Scientist: The target is an ABM domain-containing protein from Gammaproteobacteria: MKFGMQAILTAVPNEGNALAKIMLEAASIVAPVKGCERYIVQQSLTDDTKILITEVWASQEDHQASLSNEQVQALIARAKPIIATMEYHPAQFLGGYGC

The starting minibinder is: MSADERRASRALREALANGKNKYQLWMIVMQHKGKYLRAVERTGSERRHEGFGRLVAAYEKLLDLAIDGKVPFEDVARAIREDNVEALAASV

Folding the sequences together gives this model.
Amino acid sequence: MKFGMQAILTAVPNEGNALAKIMLEAASIVAPVKGCERYIVQQSLTDDTKILITEVWASQEDHQASLSNEQVQALIARAKPIIATMEYHPAQFLGGYGC
Amino acid sequence: MSADERRASRALREALANGKNKYQLWMIVMQHKGKYLRAVERTGSERRHEGFGRLVAAYEKLLDLAIDGKVPFEDVARAIREDNVEALAASV
């Protein structure tokens, strides 16, 4: 069963653009990781500190394993000072257009 | 201990029991920080949630320090298992 994740990362004040840049780098790092099928970065138009991440993985296990990846961990450490909060919404990926 | 405090403490202890690393624990703390901030906004009262706020702040401080290599993660993990995170956070 394919695994979906909708994440909202909220940056500290005035750091939305910096967080967006780091998350675009994250997309490049996770693209070759086992099981990663989509990693899409969007910035909210109503609150530019909110960075919206849409992920699709071949399995939930592959997503969990990615969090032990050293390049992913280094990216988390770099982003950490400018992240105020996180929200995660795990989901079953059902499909749709563009996939 | 409030319901929010019990949920946060349980989440961190369960994550440790399931072998989650310090980065995964930090991510869980940031979720609970979001819950705290929304609760304060909804009620207009920091005082009503001050126990939960202190607990989240202690977790955040300790996991920040552990990720930065300034406190051994095993000391943080022990404090989480023993519900002693506020005391450890005050001492570092």

All structures and binding effects here are computed predictions, not measurements.

What do the binder substitutions Lys20Gln and Arg38Lys do in the first trial?

Colleague: Predicted binding is much stronger, and this becomes the parent, the design that further substitutions build on. Loop position 20 only grazes target Gln64 either way, and position 38, in helix 2, keeps its salt bridge to target Glu87. Binder Met30 gains contact with target Ile83, but these modest changes hardly explain so large a gain.

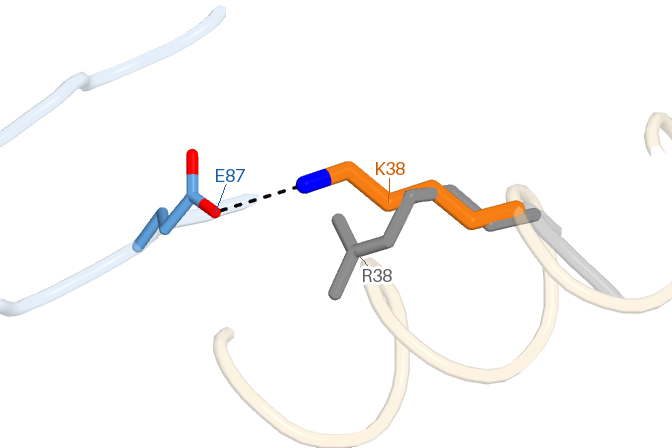
Arg38Lys beside target Glu87, with the old side chain gray, the new one orange and the target blue. The close-ups each come from a single predicted structure, whose polar contacts are dashed; the discussion ignores those that don't recur across predictions.

Scientist: What about Asn21Asp, Asp64Leu and Asp68Ser together?

Colleague: They make predicted binding much weaker, so the parent stays. In the parent, loop residue Asn21 hydrogen-bonds to the backbone of target Leu67, while Asp64 and Asp68 in helix 3 form salt bridges with target Lys80. The variant cannot be placed reliably. Losing those acids is a plausible cause, as is losing asparagine's hydrogen-bond donor.

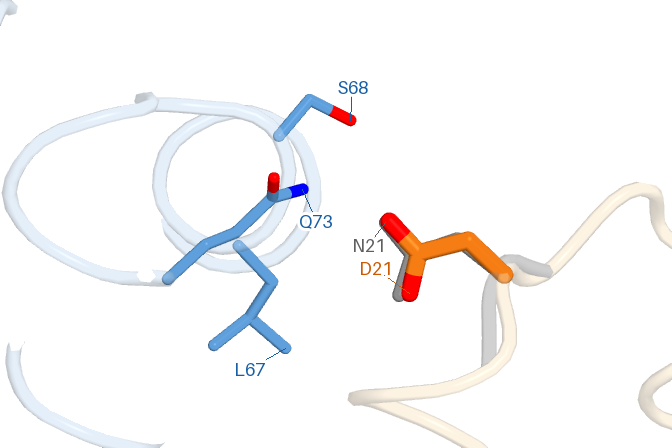
Asn21Asp laid onto the earlier pose, near target Leu67, Ser68 and Gln73.

Scientist: How does Met30Tyr with Lys38Arg fare?

Colleague: Predicted binding is far weaker, and neither is kept. Binder Met30 lies against target residues Ile83 to Met86, sharing a backbone hydrogen bond with Met86. No dependable complex emerges for the variant. A rigid ring may not fit where flexible methionine does, but restoring arginine opposite target Glu87 could also contribute.

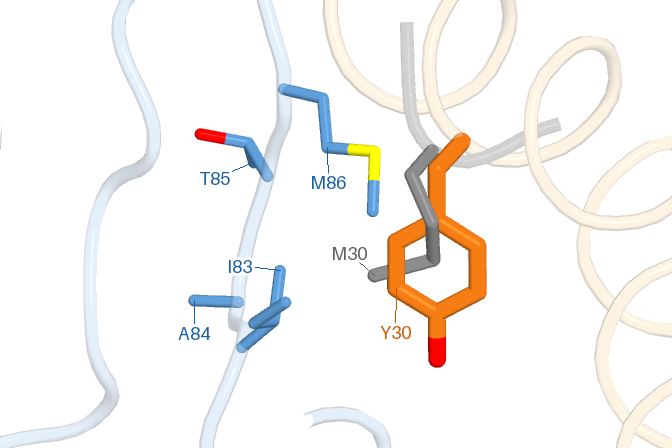
Met30Tyr with target Ile83, Ala84, Thr85 and Met86.

Scientist: And Met27Phe alone?

Colleague: Much weaker predicted binding, so methionine stays. From helix 2, it nestles against target Leu67, Met86 and Tyr88, whereas with phenylalanine the binder's placement is uncertain. Both residues are hydrophobic, which suggests that shape and flexibility matter here too.

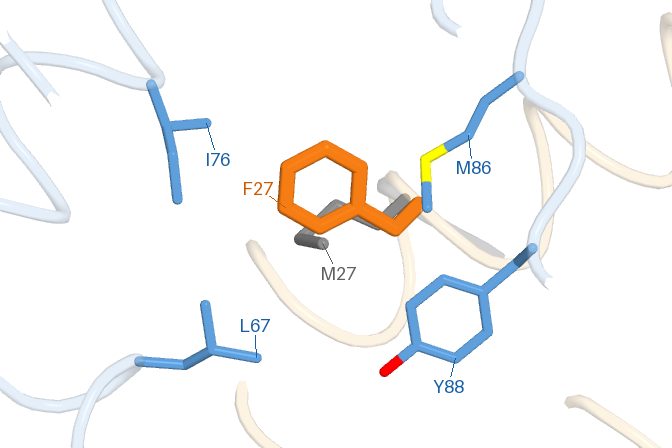
Met27Phe among target Leu67, Ile76, Met86 and Tyr88.

Scientist: What happens with Tyr23Phe and Phe52Trp?

Colleague: Predicted binding is stronger, and both carry forward. The ring at position 23, in helix 2, rests on target Gln73 and Ile76 with or without its hydroxyl. Position 52, in helix 3, has no lasting target contact in either form. Tryptophan might improve the binder's internal packing, but the contacts don't reveal which substitution helps.

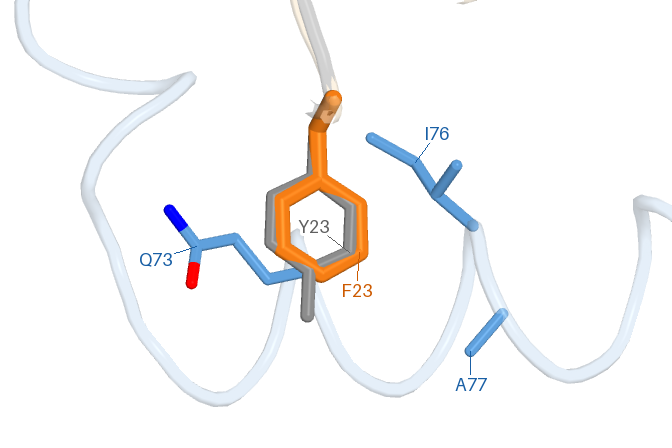
Tyr23Phe beside target Gln73, Ile76 and Ala77.

Scientist: Suppose Phe23Tyr comes with Val71Arg?

Colleague: Predicted binding weakens sharply, and the parent stands. Binder Tyr23 still meets target Gln73 and Ile76, and loop position 71 has no steady target partner before or after, so the contacts leave this unexplained. Replacing valine with a long, charged side chain may disturb the binder itself.

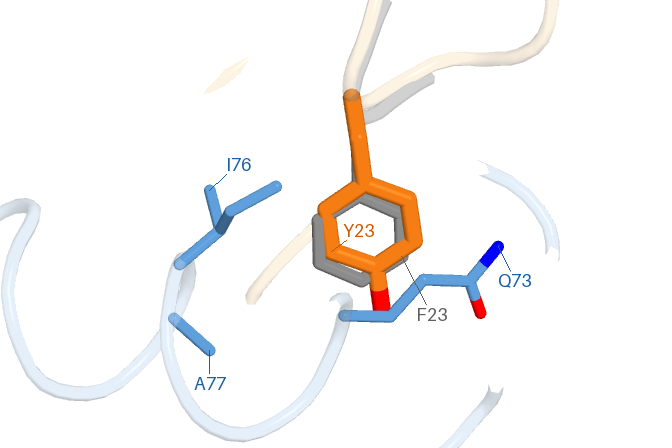
Phe23Tyr with target Gln73, Ile76 and Ala77.

Scientist: And Phe23Tyr paired with Gln24Glu?

Colleague: Predicted binding is essentially unchanged, so the parent is retained. The ring keeps its contacts, while Glu24 in helix 2 stays against target Leu67 and adds a hydrogen bond to target Gln64. Unless glutamate masks a cost, tyrosine seems acceptable, pointing to Val71Arg as the previous trial's likelier problem.

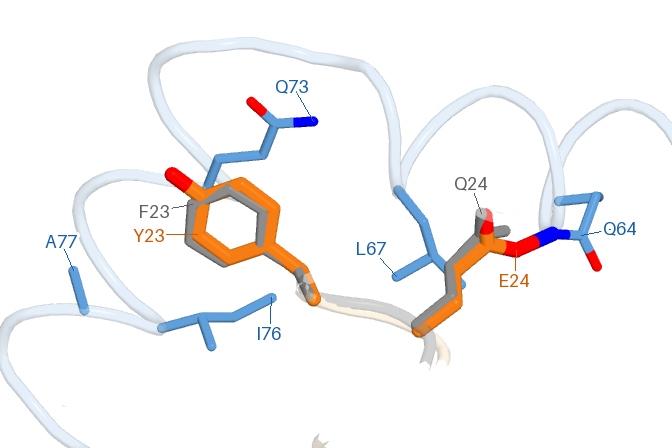
Phe23Tyr and Gln24Glu near target Gln64, Leu67, Gln73 and Ile76.

Scientist: What does Lys22Pro do?

Colleague: It makes predicted binding much stronger and gives a new parent. Neither residue steadily touches the target, and binder Gln31 even loses contact with target Met86. Position 22 begins helix 2, where proline's restricted backbone is often favorable, so it may steady the helix that carries most of the interface.

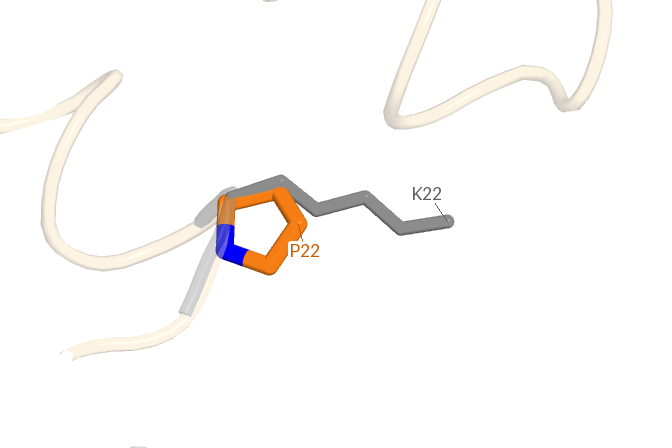
Lys22Pro, with no target residue close enough to draw.

Scientist: How about Met30Phe with Leu37Tyr?

Colleague: Binding is predicted to be far weaker, and both are dropped. In the parent's helix 2, Met30 lies along target Ile83 to Met86, while Leu37 only brushes target Thr85. The variant has no trustworthy bound arrangement. A ring at position 30 is again suspect, though again it is not tested alone.

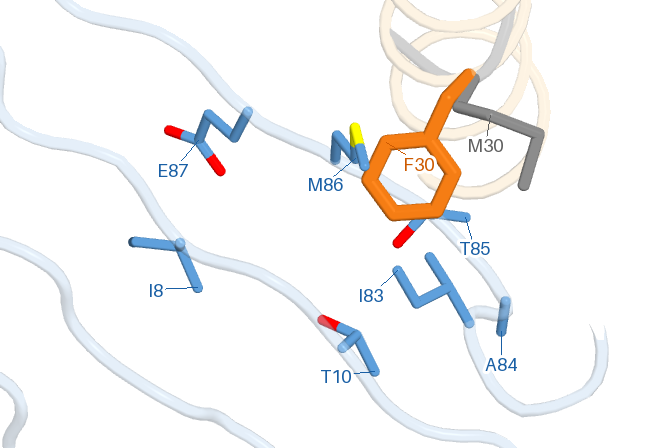
Met30Phe laid onto the earlier pose, near target Ile8, Thr10 and Ile83 to Glu87.

Scientist: What about Phe23His by itself?

Colleague: Predicted binding becomes much weaker, so Phe23 remains. Its packing against target Gln73 and Ile76 gives way to an uncertain placement. Histidine is smaller and more polar than phenylalanine or tyrosine, and probably covers that isoleucine less well.

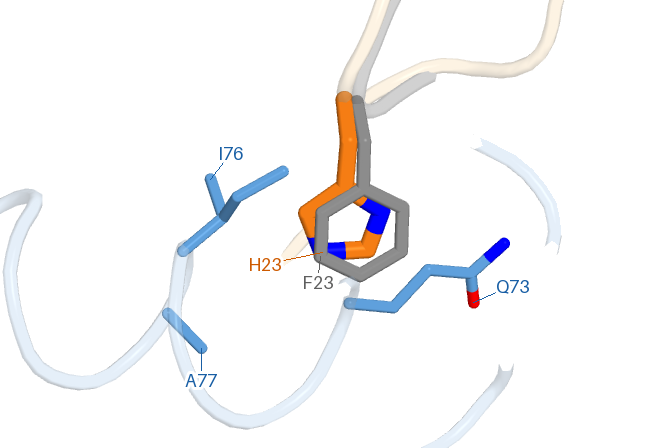
Phe23His beside target Gln73, Ile76 and Ala77.

Scientist: And the reversal Gln20Lys?

Colleague: Predicted binding stays about level, and the parent keeps glutamine. Lysine hydrogen-bonds to target Gln64, which glutamine only skims, but such a bond may offer little over bonding to water. This hints that Arg38Lys drove the first trial's gain, although the parent has since changed.

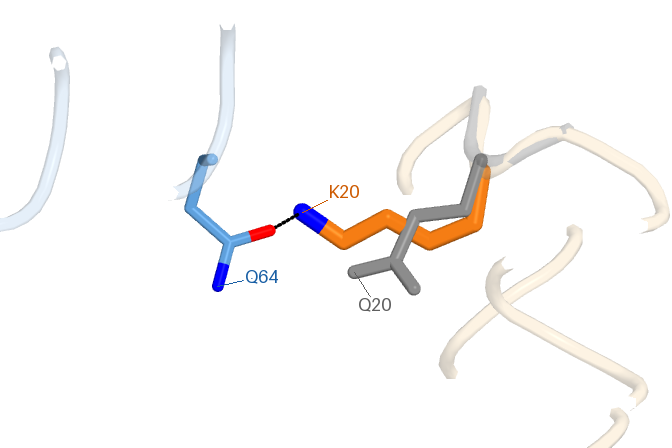
Gln20Lys next to target Gln64.

Scientist: What comes of combining Phe23Thr, Met27Tyr and Met30Phe?

Colleague: Far weaker predicted binding, and none is adopted. The parent's residues cover a largely hydrophobic target surface including Leu67, Ile76, Ile83 and Met86, and the variant finds no convincing position. Shrinking the ring while enlarging both methionines probably spoils the fit, though their effects can't be separated.

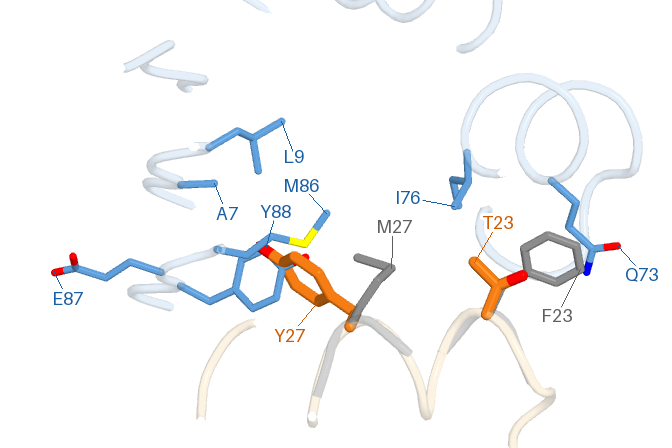
Phe23Thr and Met27Tyr laid onto the earlier pose, with target residues including Gln73, Ile76, Met86 and Tyr88.

Scientist: How does Met27Phe behave alongside Ile67Met?

Colleague: Predicted binding is much weaker, leaving the parent in place. Binder position 67, in helix 3, still touches target Lys80. Phe27 keeps target Leu67 and Tyr88 but loses Met86; binder Trp26 and Met30 lose target Ile83, and Met30 also loses Ala84. The ring may prop the helix away from the target's strand. New hydrogen bonds to target Gln64 and Ser68 apparently don't compensate.

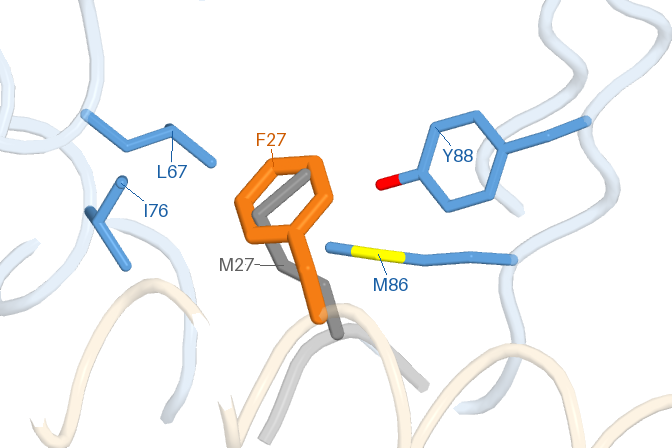
Met27Phe with target Leu67, Ile76, Met86 and Tyr88.

Scientist: What about Gln24Glu, Met27Asn and Gly34Val?

Colleague: Together they greatly weaken predicted binding and are discarded. The binder docks differently. Its position 24 leaves target Leu67, Asn27 meets target Leu24 instead of methionine's usual partners, and Val34 touches target Ser28, whereas glycine grazed Thr85. Polar asparagine probably suits the original hydrophobic patch poorly, and valine may crowd the strand.

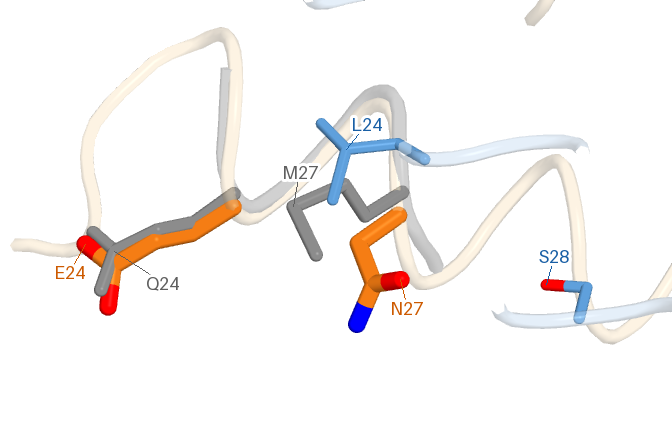
Met27Asn and Gln24Glu, with the old binder laid onto the new pose, near target Leu24 and Ser28.

Scientist: And Gln24His with Gln31Phe?

Colleague: Predicted binding is weaker, so neither stays. Binder His24 keeps target Leu67 and adds packing and a hydrogen bond to the backbone at target Gln64. Phe31, in helix 2, touches target Tyr88 as glutamine does. However, binder Trp26 loses target Ile83, and binder Met30 loses its backbone bond to Met86, losses that may outweigh the additions.

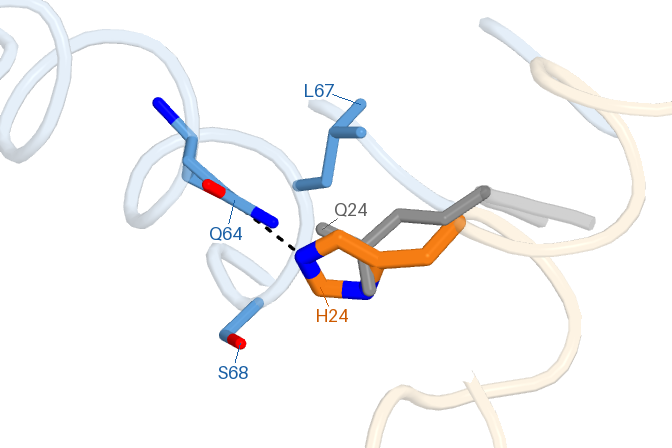
Gln24His near target Gln64, Leu67 and Ser68.

Scientist: What do Gln20Lys, Gln31Glu and Lys35Leu give?

Colleague: Stronger predicted binding, and all are kept. Their own contacts hardly change: position 20 grazes target Gln64, position 31 rests on target Tyr88, and position 35, in helix 2, has no steady target partner. Binder Met27, however, gains a backbone hydrogen bond to Tyr88. Since Gln20Lys alone was neutral, Glu31 or Leu35 probably helps, perhaps by settling the helix.

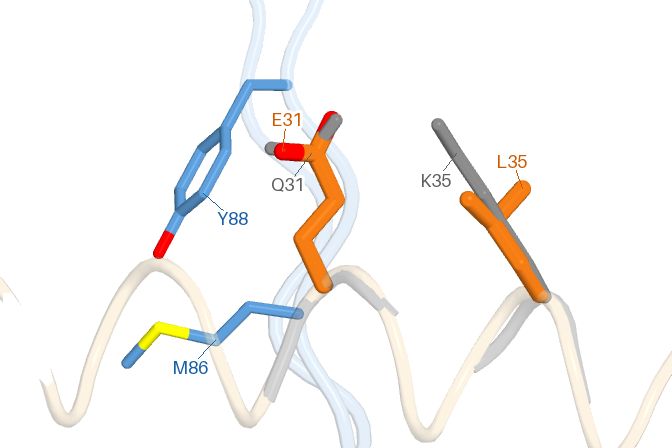
Gln31Glu and Lys35Leu with target Met86 and Tyr88.

Scientist: Which design is best overall?

Colleague: That one, with a confidently modelled interface and much stronger predicted binding than the start. It carries Lys22Pro, Tyr23Phe, Gln31Glu, Lys35Leu, Arg38Lys and Phe52Trp: MSADERRASRALREALANGKNPFQLWMIVMEHKGLYLKAVERTGSERRHEGWGRLVAAYEKLLDLAIDGKVPFEDVARAIREDNVEALAASV

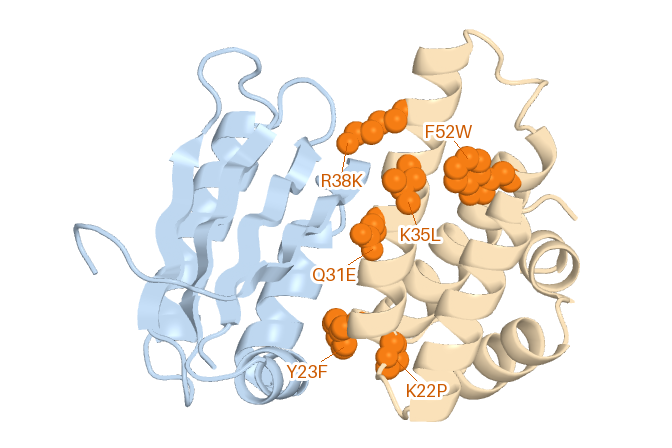
The final complex, with the target pale blue, the binder pale orange and side chains that differ from the start as orange spheres.

Scientist: So what does this target want from a binder?

Colleague: The predictions favor a closely fitting hydrophobic face on helix 2. That means phenylalanine, or perhaps tyrosine, at 23 against target Ile76, Trp26 reaching target Ile83, and flexible methionines at 27 and 30 around target Met86, with Met30's backbone hydrogen bond intact. Around that face, they favor Lys38 opposite target Glu87, Asp64 and Asp68 opposite target Lys80, and Glu31 against target Tyr88, though that evidence comes from combined substitutions. Proline at 22, where the helix starts, helps on its own without a steady target contact.

They disfavor histidine at 23 and phenylalanine at 27 and, less certainly, other rings at 27 or 30, small polar residues at 23 or 27, arginine at 71 and removal of the helix 3 acids. Extra hydrogen bonds to target Gln64 bring no evident predicted gain, so preserving the packing along target Ile83 to Tyr88 comes first.